# Designing a minibinder for a PadR family regulator

The target is a PadR family transcriptional regulator from Thermoprotei.

Target sequence: MKGEVKEFRRELLSVAYTLLTLLVIGNYPGPIYGYKIIQLVNSLSDGKIVFKEGTLYPVLKKLSKLKLLDSFWGLAGNGPPRKYYTITELGEKCLEDLLSMWDEMVQTINMVREKLERGEIT

Starting binder: GEEEKIEIKKEVIKILEKYEKIADKLIEETEIGDPENPNVILVDKIAKFMDSLSDKVFEKLNQ

Modelled complex:
């Protein structure tokens, strides 16, 4: 893969990592920890998106700083002592908006492609 | 008992928080989506260690 294409792929993956992380957390029944997020993204994407903890960690910190996630250390209960995340009300609204923007962007790009194939460049 | 399990978890969390602070400093200058960045690689190793520690403690508590 040429260097320019790799740079564009990285930018797309950055957006995808953010959206997928928020999507998994927002749809998980209850609090979730990082390793479980990685497992779910890998399985739900049929292995096409493979998160590593070093890749996920900056995403979780960014989303928490933006107040889209809450977090707490797992002290009580039957879970391991790890940091757990939940989506906030602001995070739920943001996720809805991001999914809508993503769908619109895809539709727009496809529309432009179709018009150009028909010769509508003039 | 349950109180002993909570006390052990508290001590483990203190250790995990120290490693989390190191990881936080490493990502301050790190771009998302760059998996070959040395800081991303180091954070991945730190996080894997934190997960391993948490899992081993949890296994011992449930024996």
């Amino acid at each position: 893969m040429k260097g320019e294409v790799k740079e564009f792929r990285r930018e797309l993956l950055s957006v995808a990592y953010t959206l997928l992380t928020l999507l998994v957390i927002g749809n998980y029944p209850g609090p979730i920890y990082g390793y479980k997020i990685i497992q779910l993204v890998n399985s739900l994407s049929d292995g096409k998106i493979v998160f590593k903890e070093g890749t996920l960690y900056p995403v979780l910190k960014k989303l928490s700083k933006l107040k889209l996630l809450d977090s707490f250390w797992g002290l009580a209960g039957n879970g391991p002592p790890r940091k757990y995340y939940t989506i906030t009300e602001l995070g739920e609204k943001c996720l809805e908006d991001l999914l809508s923007m993503w769908d619109e962007m895809v539709q727009t790009i496809n529309m432009v492609r179709e018009k150009l194939e028909r010769g509508e460049i003039t | 008992g349950e109180e002993e399990k909570i006390e052990i978890k508290k001590e483990v969390i203190k250790i995990l928080e120290k490693y989390e602070k190191i990881a936080d400093k490493l990502i301050e200058e790190t771009e998302i989506g760059d998996p070959e960045n040395p800081n991303v690689i180091l954070v991945d190793k730190i996080a894997k260690f934190m997960d391993s520690l948490s899992d081993k403690v949890f296994e011992k508590l449930n024996q």

All structures and binding outcomes here are computed, not measured.

## Round 1: E to L at position 17

Binder E17 packs against target W73 and hydrogen-bonds to it. Should we prioritize leucine here? There is no particular reason to: predicted binding is about the same, so the starting design remains the incumbent. Leucine keeps the packing without the hydrogen bond, suggesting that bond is dispensable.

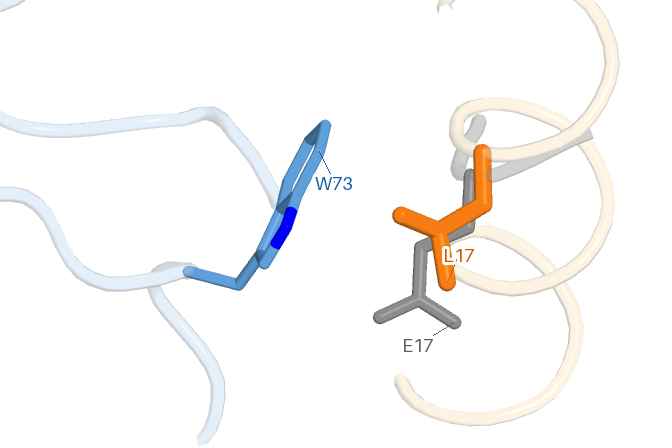
E to L at position 17 beside target W73, with the old side chain gray, the new one orange and target residues blue. The close-ups each come from a single predicted structure, whose polar contacts are dashed; only those that persist from model to model count as bonds in the text.

## Round 2: L to K at position 16, D to R at position 34

Binder L16 rests on target W73, and binder D34 on target R10. Does this variant hold on any differently? Yes, it is predicted to lose much of its hold, and is dropped. The model cannot place it reliably. Charging a hydrophobic contact or setting arginine beside arginine could each be responsible.

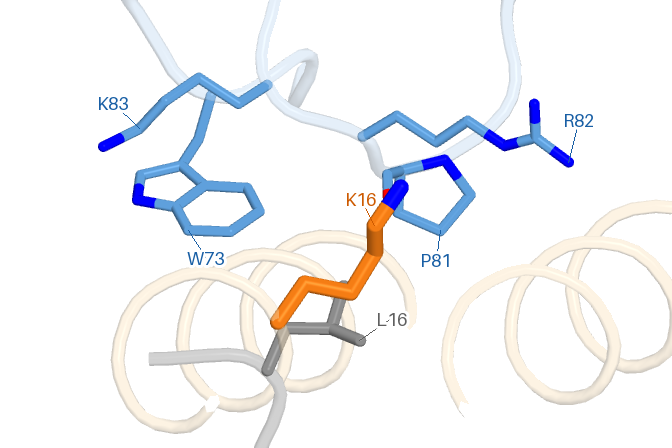
L to K at position 16, laid onto the earlier design's pose, near target W73, P81, R82 and K83.

## Round 3: I to Y at position 13

Binder I13 nestles against target W73 and L75. Is tyrosine good or bad for binding? Very bad, the model predicts, so isoleucine stays. No trustworthy pose emerges, perhaps because the ring is too bulky for this spot.

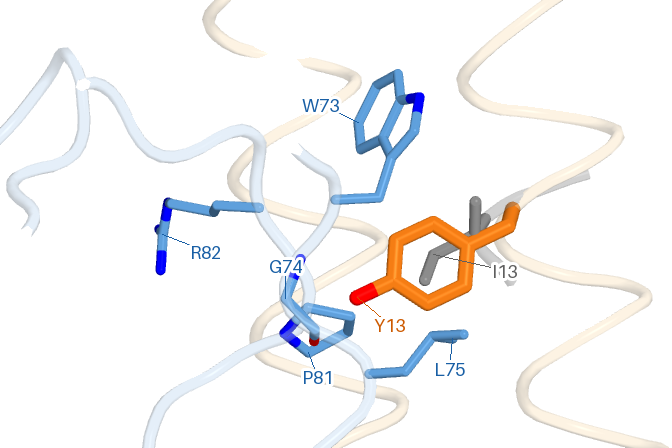
I to Y at position 13 near target W73, L75 and P81.

## Round 4: A to Y at position 47

Binder A47, in the second helix, touches target E53. Should tyrosine be a priority? Yes, predicted binding rises, and this becomes the incumbent. The ring reaches both E53 and Y57 on the target, while binder E20 and A23 let go of Y57. It probably covers surface that alanine cannot.

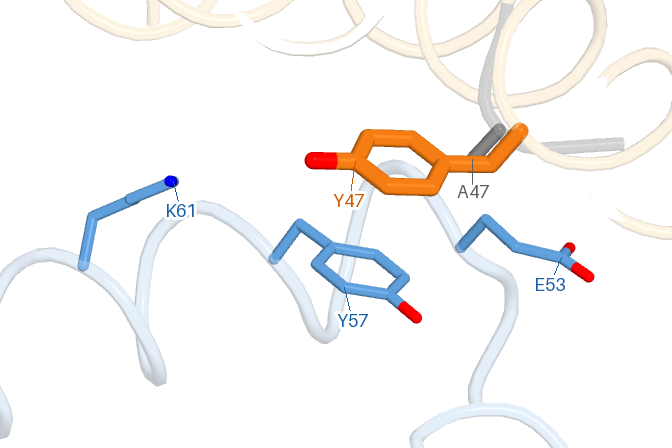
A to Y at position 47 with target E53, Y57 and K61.

## Round 5: E to D at position 20, F to N at position 58

Binder E20 forms salt bridges with target K61 and K83, and binder F58 lies on the target's N78–P80 loop. Does the pair alter the grip? Not really: the prediction is much as before, and the incumbent stands. The shorter D20 keeps only the K83 bridge, while binder N58 and N62 hydrogen-bond to the backbone of target N78. A loss and a gain may be cancelling.

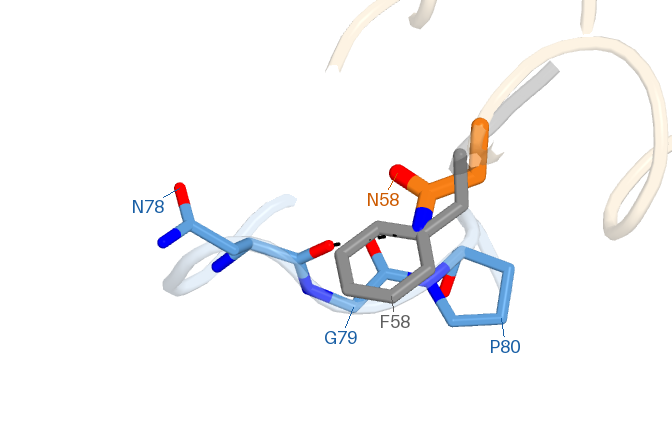
F to N at position 58 against target N78, G79 and P80.

## Round 6: D to N at position 44, D to W at position 55

Binder D44 hydrogen-bonds to the backbone of target E53 and G54, and binder D55 pairs with target R82. Good or bad for binding? Bad, by prediction, so neither is kept. N44 bonds only to E53, and W55 trades the salt bridge for packing on target P80. Either loss might matter.

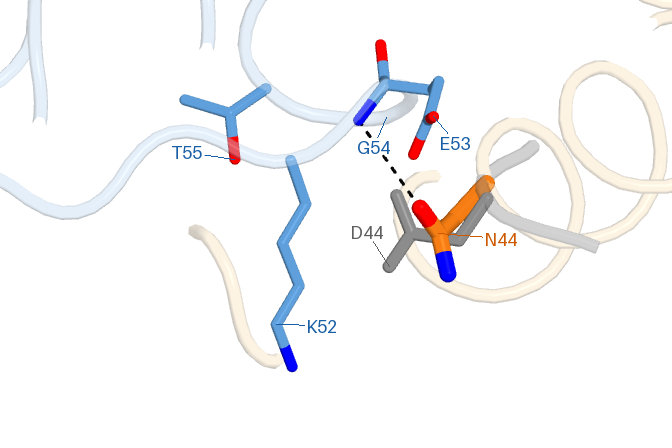
D to N at position 44 beside target K52 through T55.

## Round 7: D to E at position 34, Y to N at position 47

Binder D34 touches target R10, and binder Y47 spans target E53 and Y57. Should this pair move up the queue? No, predicted binding falls, and we keep the incumbent. E34 still meets R10, but N47 misses Y57, making the lost ring the likelier cause.

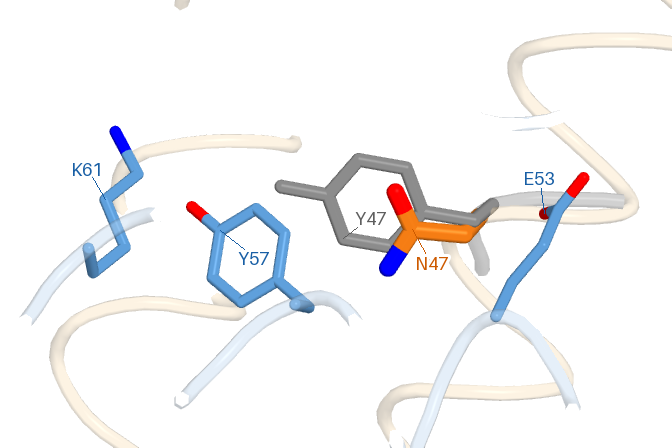
Y to N at position 47 with target E53, Y57 and K61.

## Round 8: I to V at position 32

From the binder's loop, I32 packs against target S14, Y17, P58, V59 and K62, with a backbone hydrogen bond to R10. Does valine hold on differently? Yes, its modelled hold is weaker, so isoleucine stays. Of those contacts, only S14 survives. Just one carbon smaller, valine seems too short to fill the pocket.

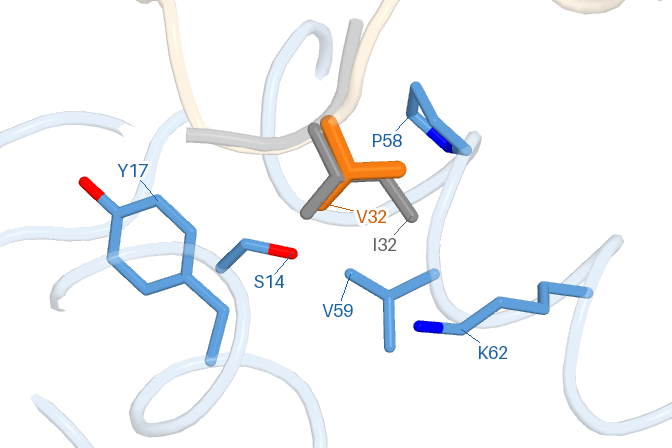
I to V at position 32 among target S14, Y17, P58, V59 and K62.

## Round 9: D to R at position 44, D to E at position 55

Binder D44 grips the target backbone at E53 and G54, while binder D55 bridges to target R82. Do these changes help or hurt? They are predicted to hurt, and are discarded. E55 keeps its bridge, but R44 loses the backbone bonds and sits near the positive target K52, which casts suspicion on arginine.

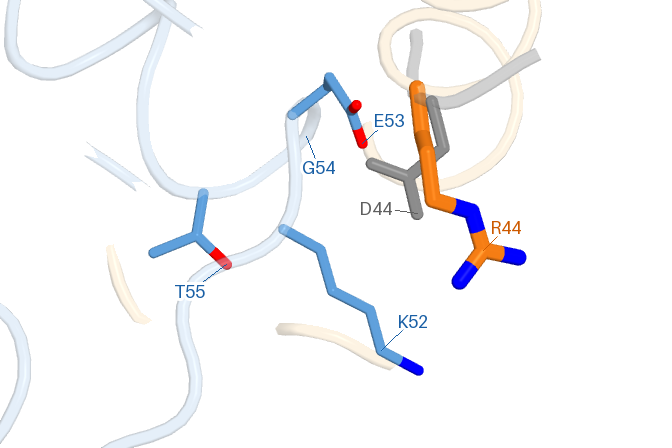
D to R at position 44 beside target K52 through T55.

## Round 10: D to E at position 34, D to W at position 55

Binder D34 and D55 meet target R10 and R82, respectively. Is this combination worth prioritizing? Not especially: computed binding holds level, and the incumbent remains. E34 keeps its contact, and W55 packs on target P80 and R82 without a salt bridge. This tolerance points to positions 44 and 47 as the trouble in rounds 6 and 7.

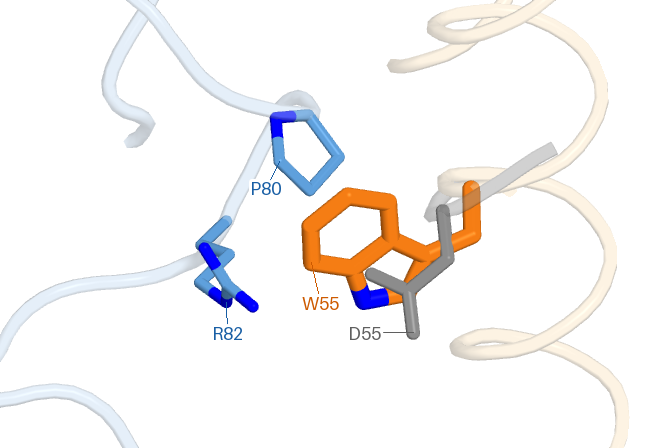
D to W at position 55 with target P80 and R82.

## Round 11: F to N at position 58

Binder F58 covers target N78, G79 and P80. Does asparagine alone affect the hold? Yes, it is predicted to hold better, giving a new incumbent. Binder N58 still packs on G79 and P80, and joins binder N62 in hydrogen-bonding to the N78 backbone. This exposed loop apparently prefers a polar partner, and shortening binder E20 probably masked the benefit in round 5.

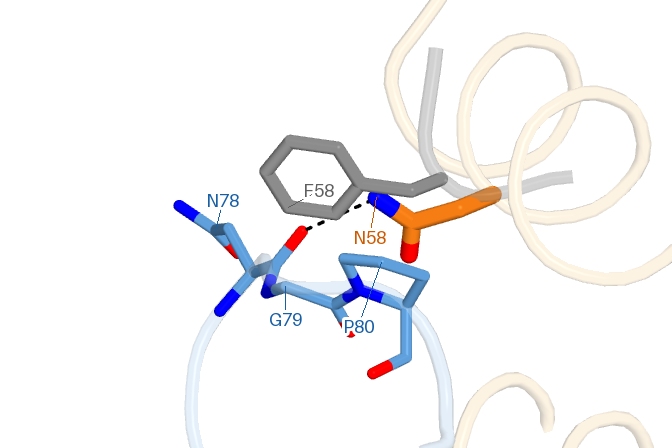
F to N at position 58 along target N78, G79 and P80.

## Round 12: D to N at position 44

Binder D44 hydrogen-bonds to the backbone of target E53, close to that residue's negative charge. Is a neutral amide good or bad here? Bad for predicted binding, so aspartate stays. N44 bonds to both E53 and G54, so the local contacts don't explain the drop. Further away, binder I32 loses touch with target R10 and Y17.

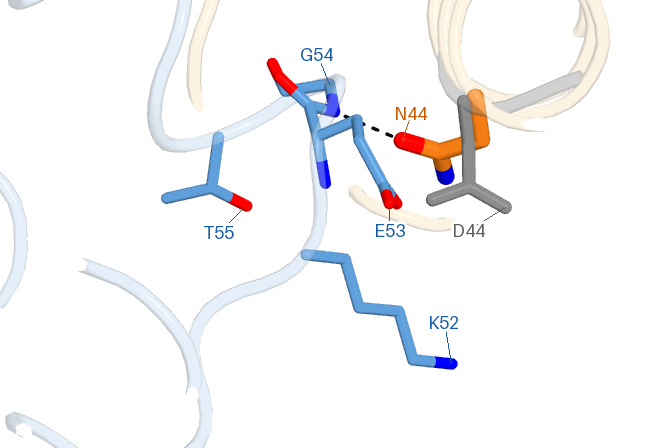
D to N at position 44 near target E53, G54 and T55.

## Round 13: E to Y at position 31

Binder E31 forms a salt bridge with target R10, near the like-charged target E7. Does tyrosine deserve priority? No, predicted binding declines, and the change is dropped. Y31 only packs against R10. Having no charge partner here may be the cost, even though binder D34 picks up a bridge to R10.

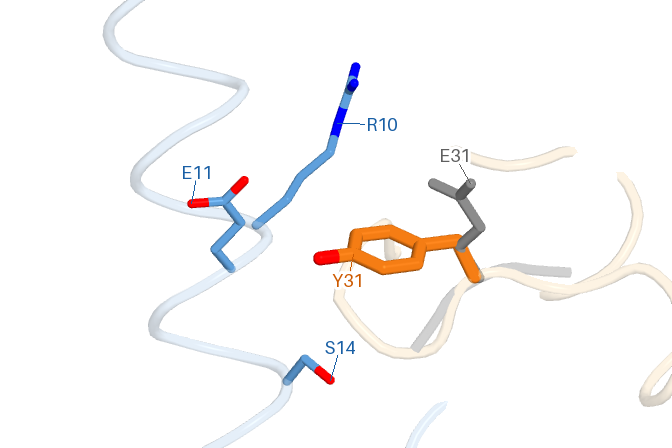
E to Y at position 31 with target R10, E11 and S14.

## Round 14: D to W at position 24

Binder D24, in the first helix, packs and forms a salt bridge with target K61. Would tryptophan hold on differently? Yes, less well in the model, so the incumbent stands. W24 still touches K61, but both its bridge and binder E20's disappear. That lysine seems to want an acidic partner.

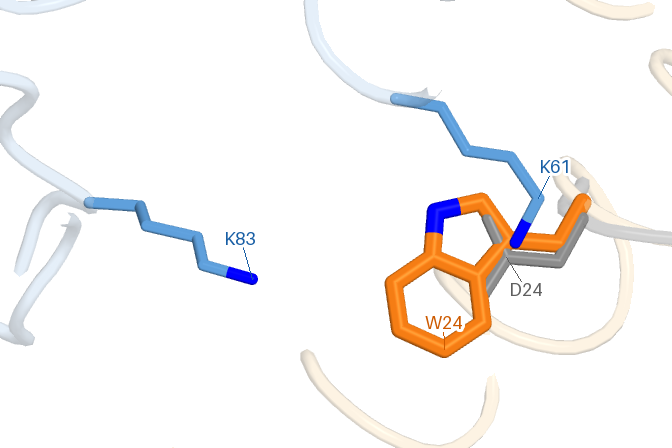
D to W at position 24 with target K61 and K83.

## Round 15: E to R at position 31, D to F at position 55

Binder E31 pairs with target R10, and binder D55 with target R82. Good or bad for binding? Neither, according to the prediction, so nothing is adopted. R31 bridges to target E7 instead, and F55 only grazes target P80. With both charges nearby on the target, position 31 may accept either sign.

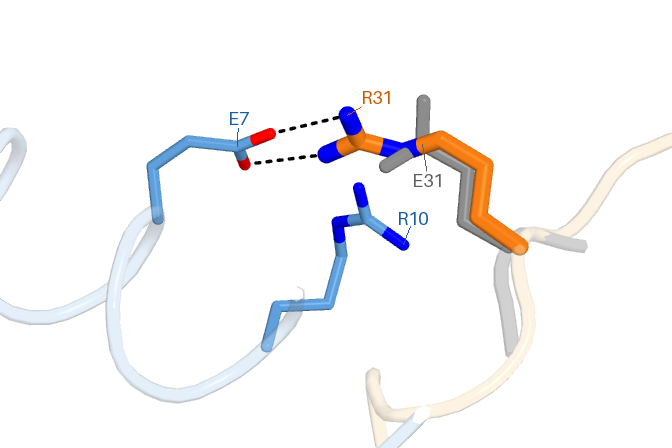
E to R at position 31 with target E7 and R10.

## Round 16: I to L at position 6, P to E at position 35

Binder I6 has no consistent target contact, and binder P35 just brushes target L13 and Y17. Should we prioritize this variant? Yes, predicted binding improves, and it takes over as incumbent. L6 packs on target L75, and E35 hydrogen-bonds to target Y17. Either or both could account for the gain.

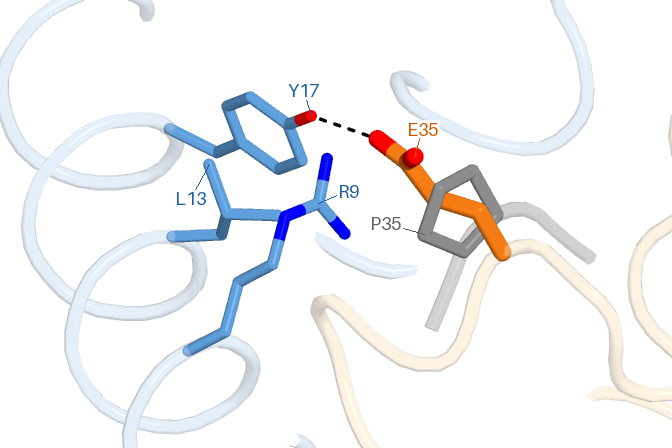
P to E at position 35 near target R9, L13 and Y17.

## Round 17: K to R at position 9, E to Q at position 31

Binder K9 hydrogen-bonds to the backbone of target G77 and G79 and packs on P81, while binder E31 bridges to target R10. Does the grip differ with both swapped? Yes, it is expected to loosen, so both are rejected. R9 shifts to target L75 and N78, and Q31 loses the salt bridge. That echoes the uncharged tyrosine of round 13, though R9 may share the blame.

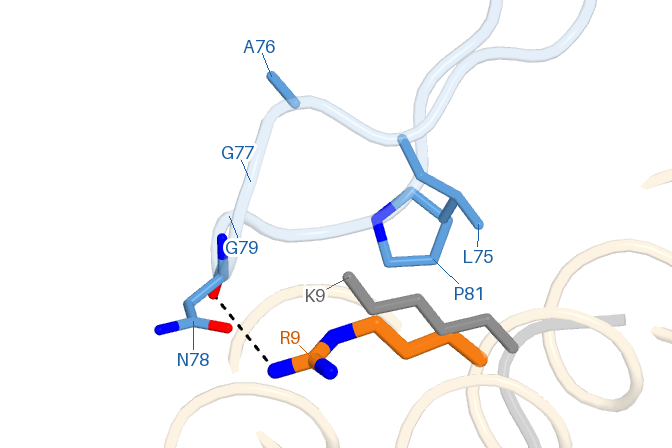
K to R at position 9 beside target L75 through G79, and P81.

## Round 18: T to V at position 30, N to Q at position 37

Binder T30 skims target P58, and binder N37 makes no lasting target contact. Is this pair good or bad? Good for predicted binding, and both changes are kept. V30 packs on P58, Q37 stays clear, and binder E35 moves its hydrogen bond from target Y17 to T55. Hydrophobic packing is a plausible reason, but neither change is tested alone.

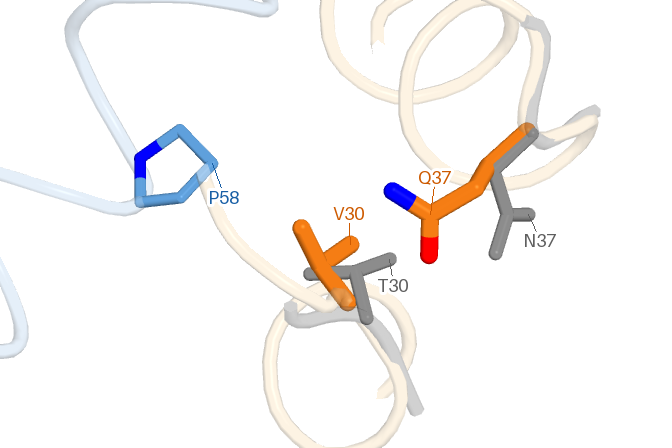
T to V at position 30 and N to Q at position 37, with target P58.

## What this target wants

The best design, predicted to bind far better than the start, carries the changes from rounds 4, 11, 16 and 18.

Final binder: GEEEKLEIKKEVIKILEKYEKIADKLIEEVEIGDEEQPNVILVDKIYKFMDSLSDKVNEKLNQ

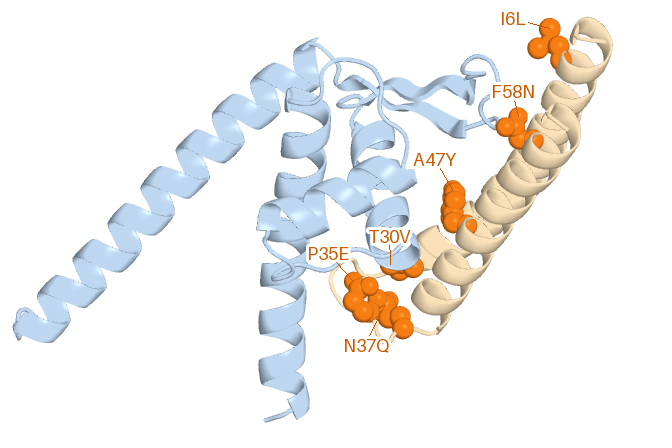
The final complex, with the target pale blue, the binder pale orange and side chains that differ from the start as orange spheres.

The predictions favor well-fitted hydrophobic contacts: binder I13 and L16 on target W73, binder I32 in the pocket around target Y17, P58 and V59, and the ring of binder Y47 across target E53 and Y57. Binder L6, V30, E35 and Q37 are favored too, but only on evidence from pairs.

Target backbone appears to suit polar partners, with binder D44 at E53 and G54, and binder K9 and N58 along the G77–G79 loop. The model also prefers acids at binder positions 20 and 24, facing target K83 and K61, and a charged residue at 31. Binder positions 17 and 55 look forgiving.

The predictions argue against enlarging binder I13, shrinking I32 or Y47, replacing D24 or D44, neutralizing E31, and combining positive charges at 16 and 34.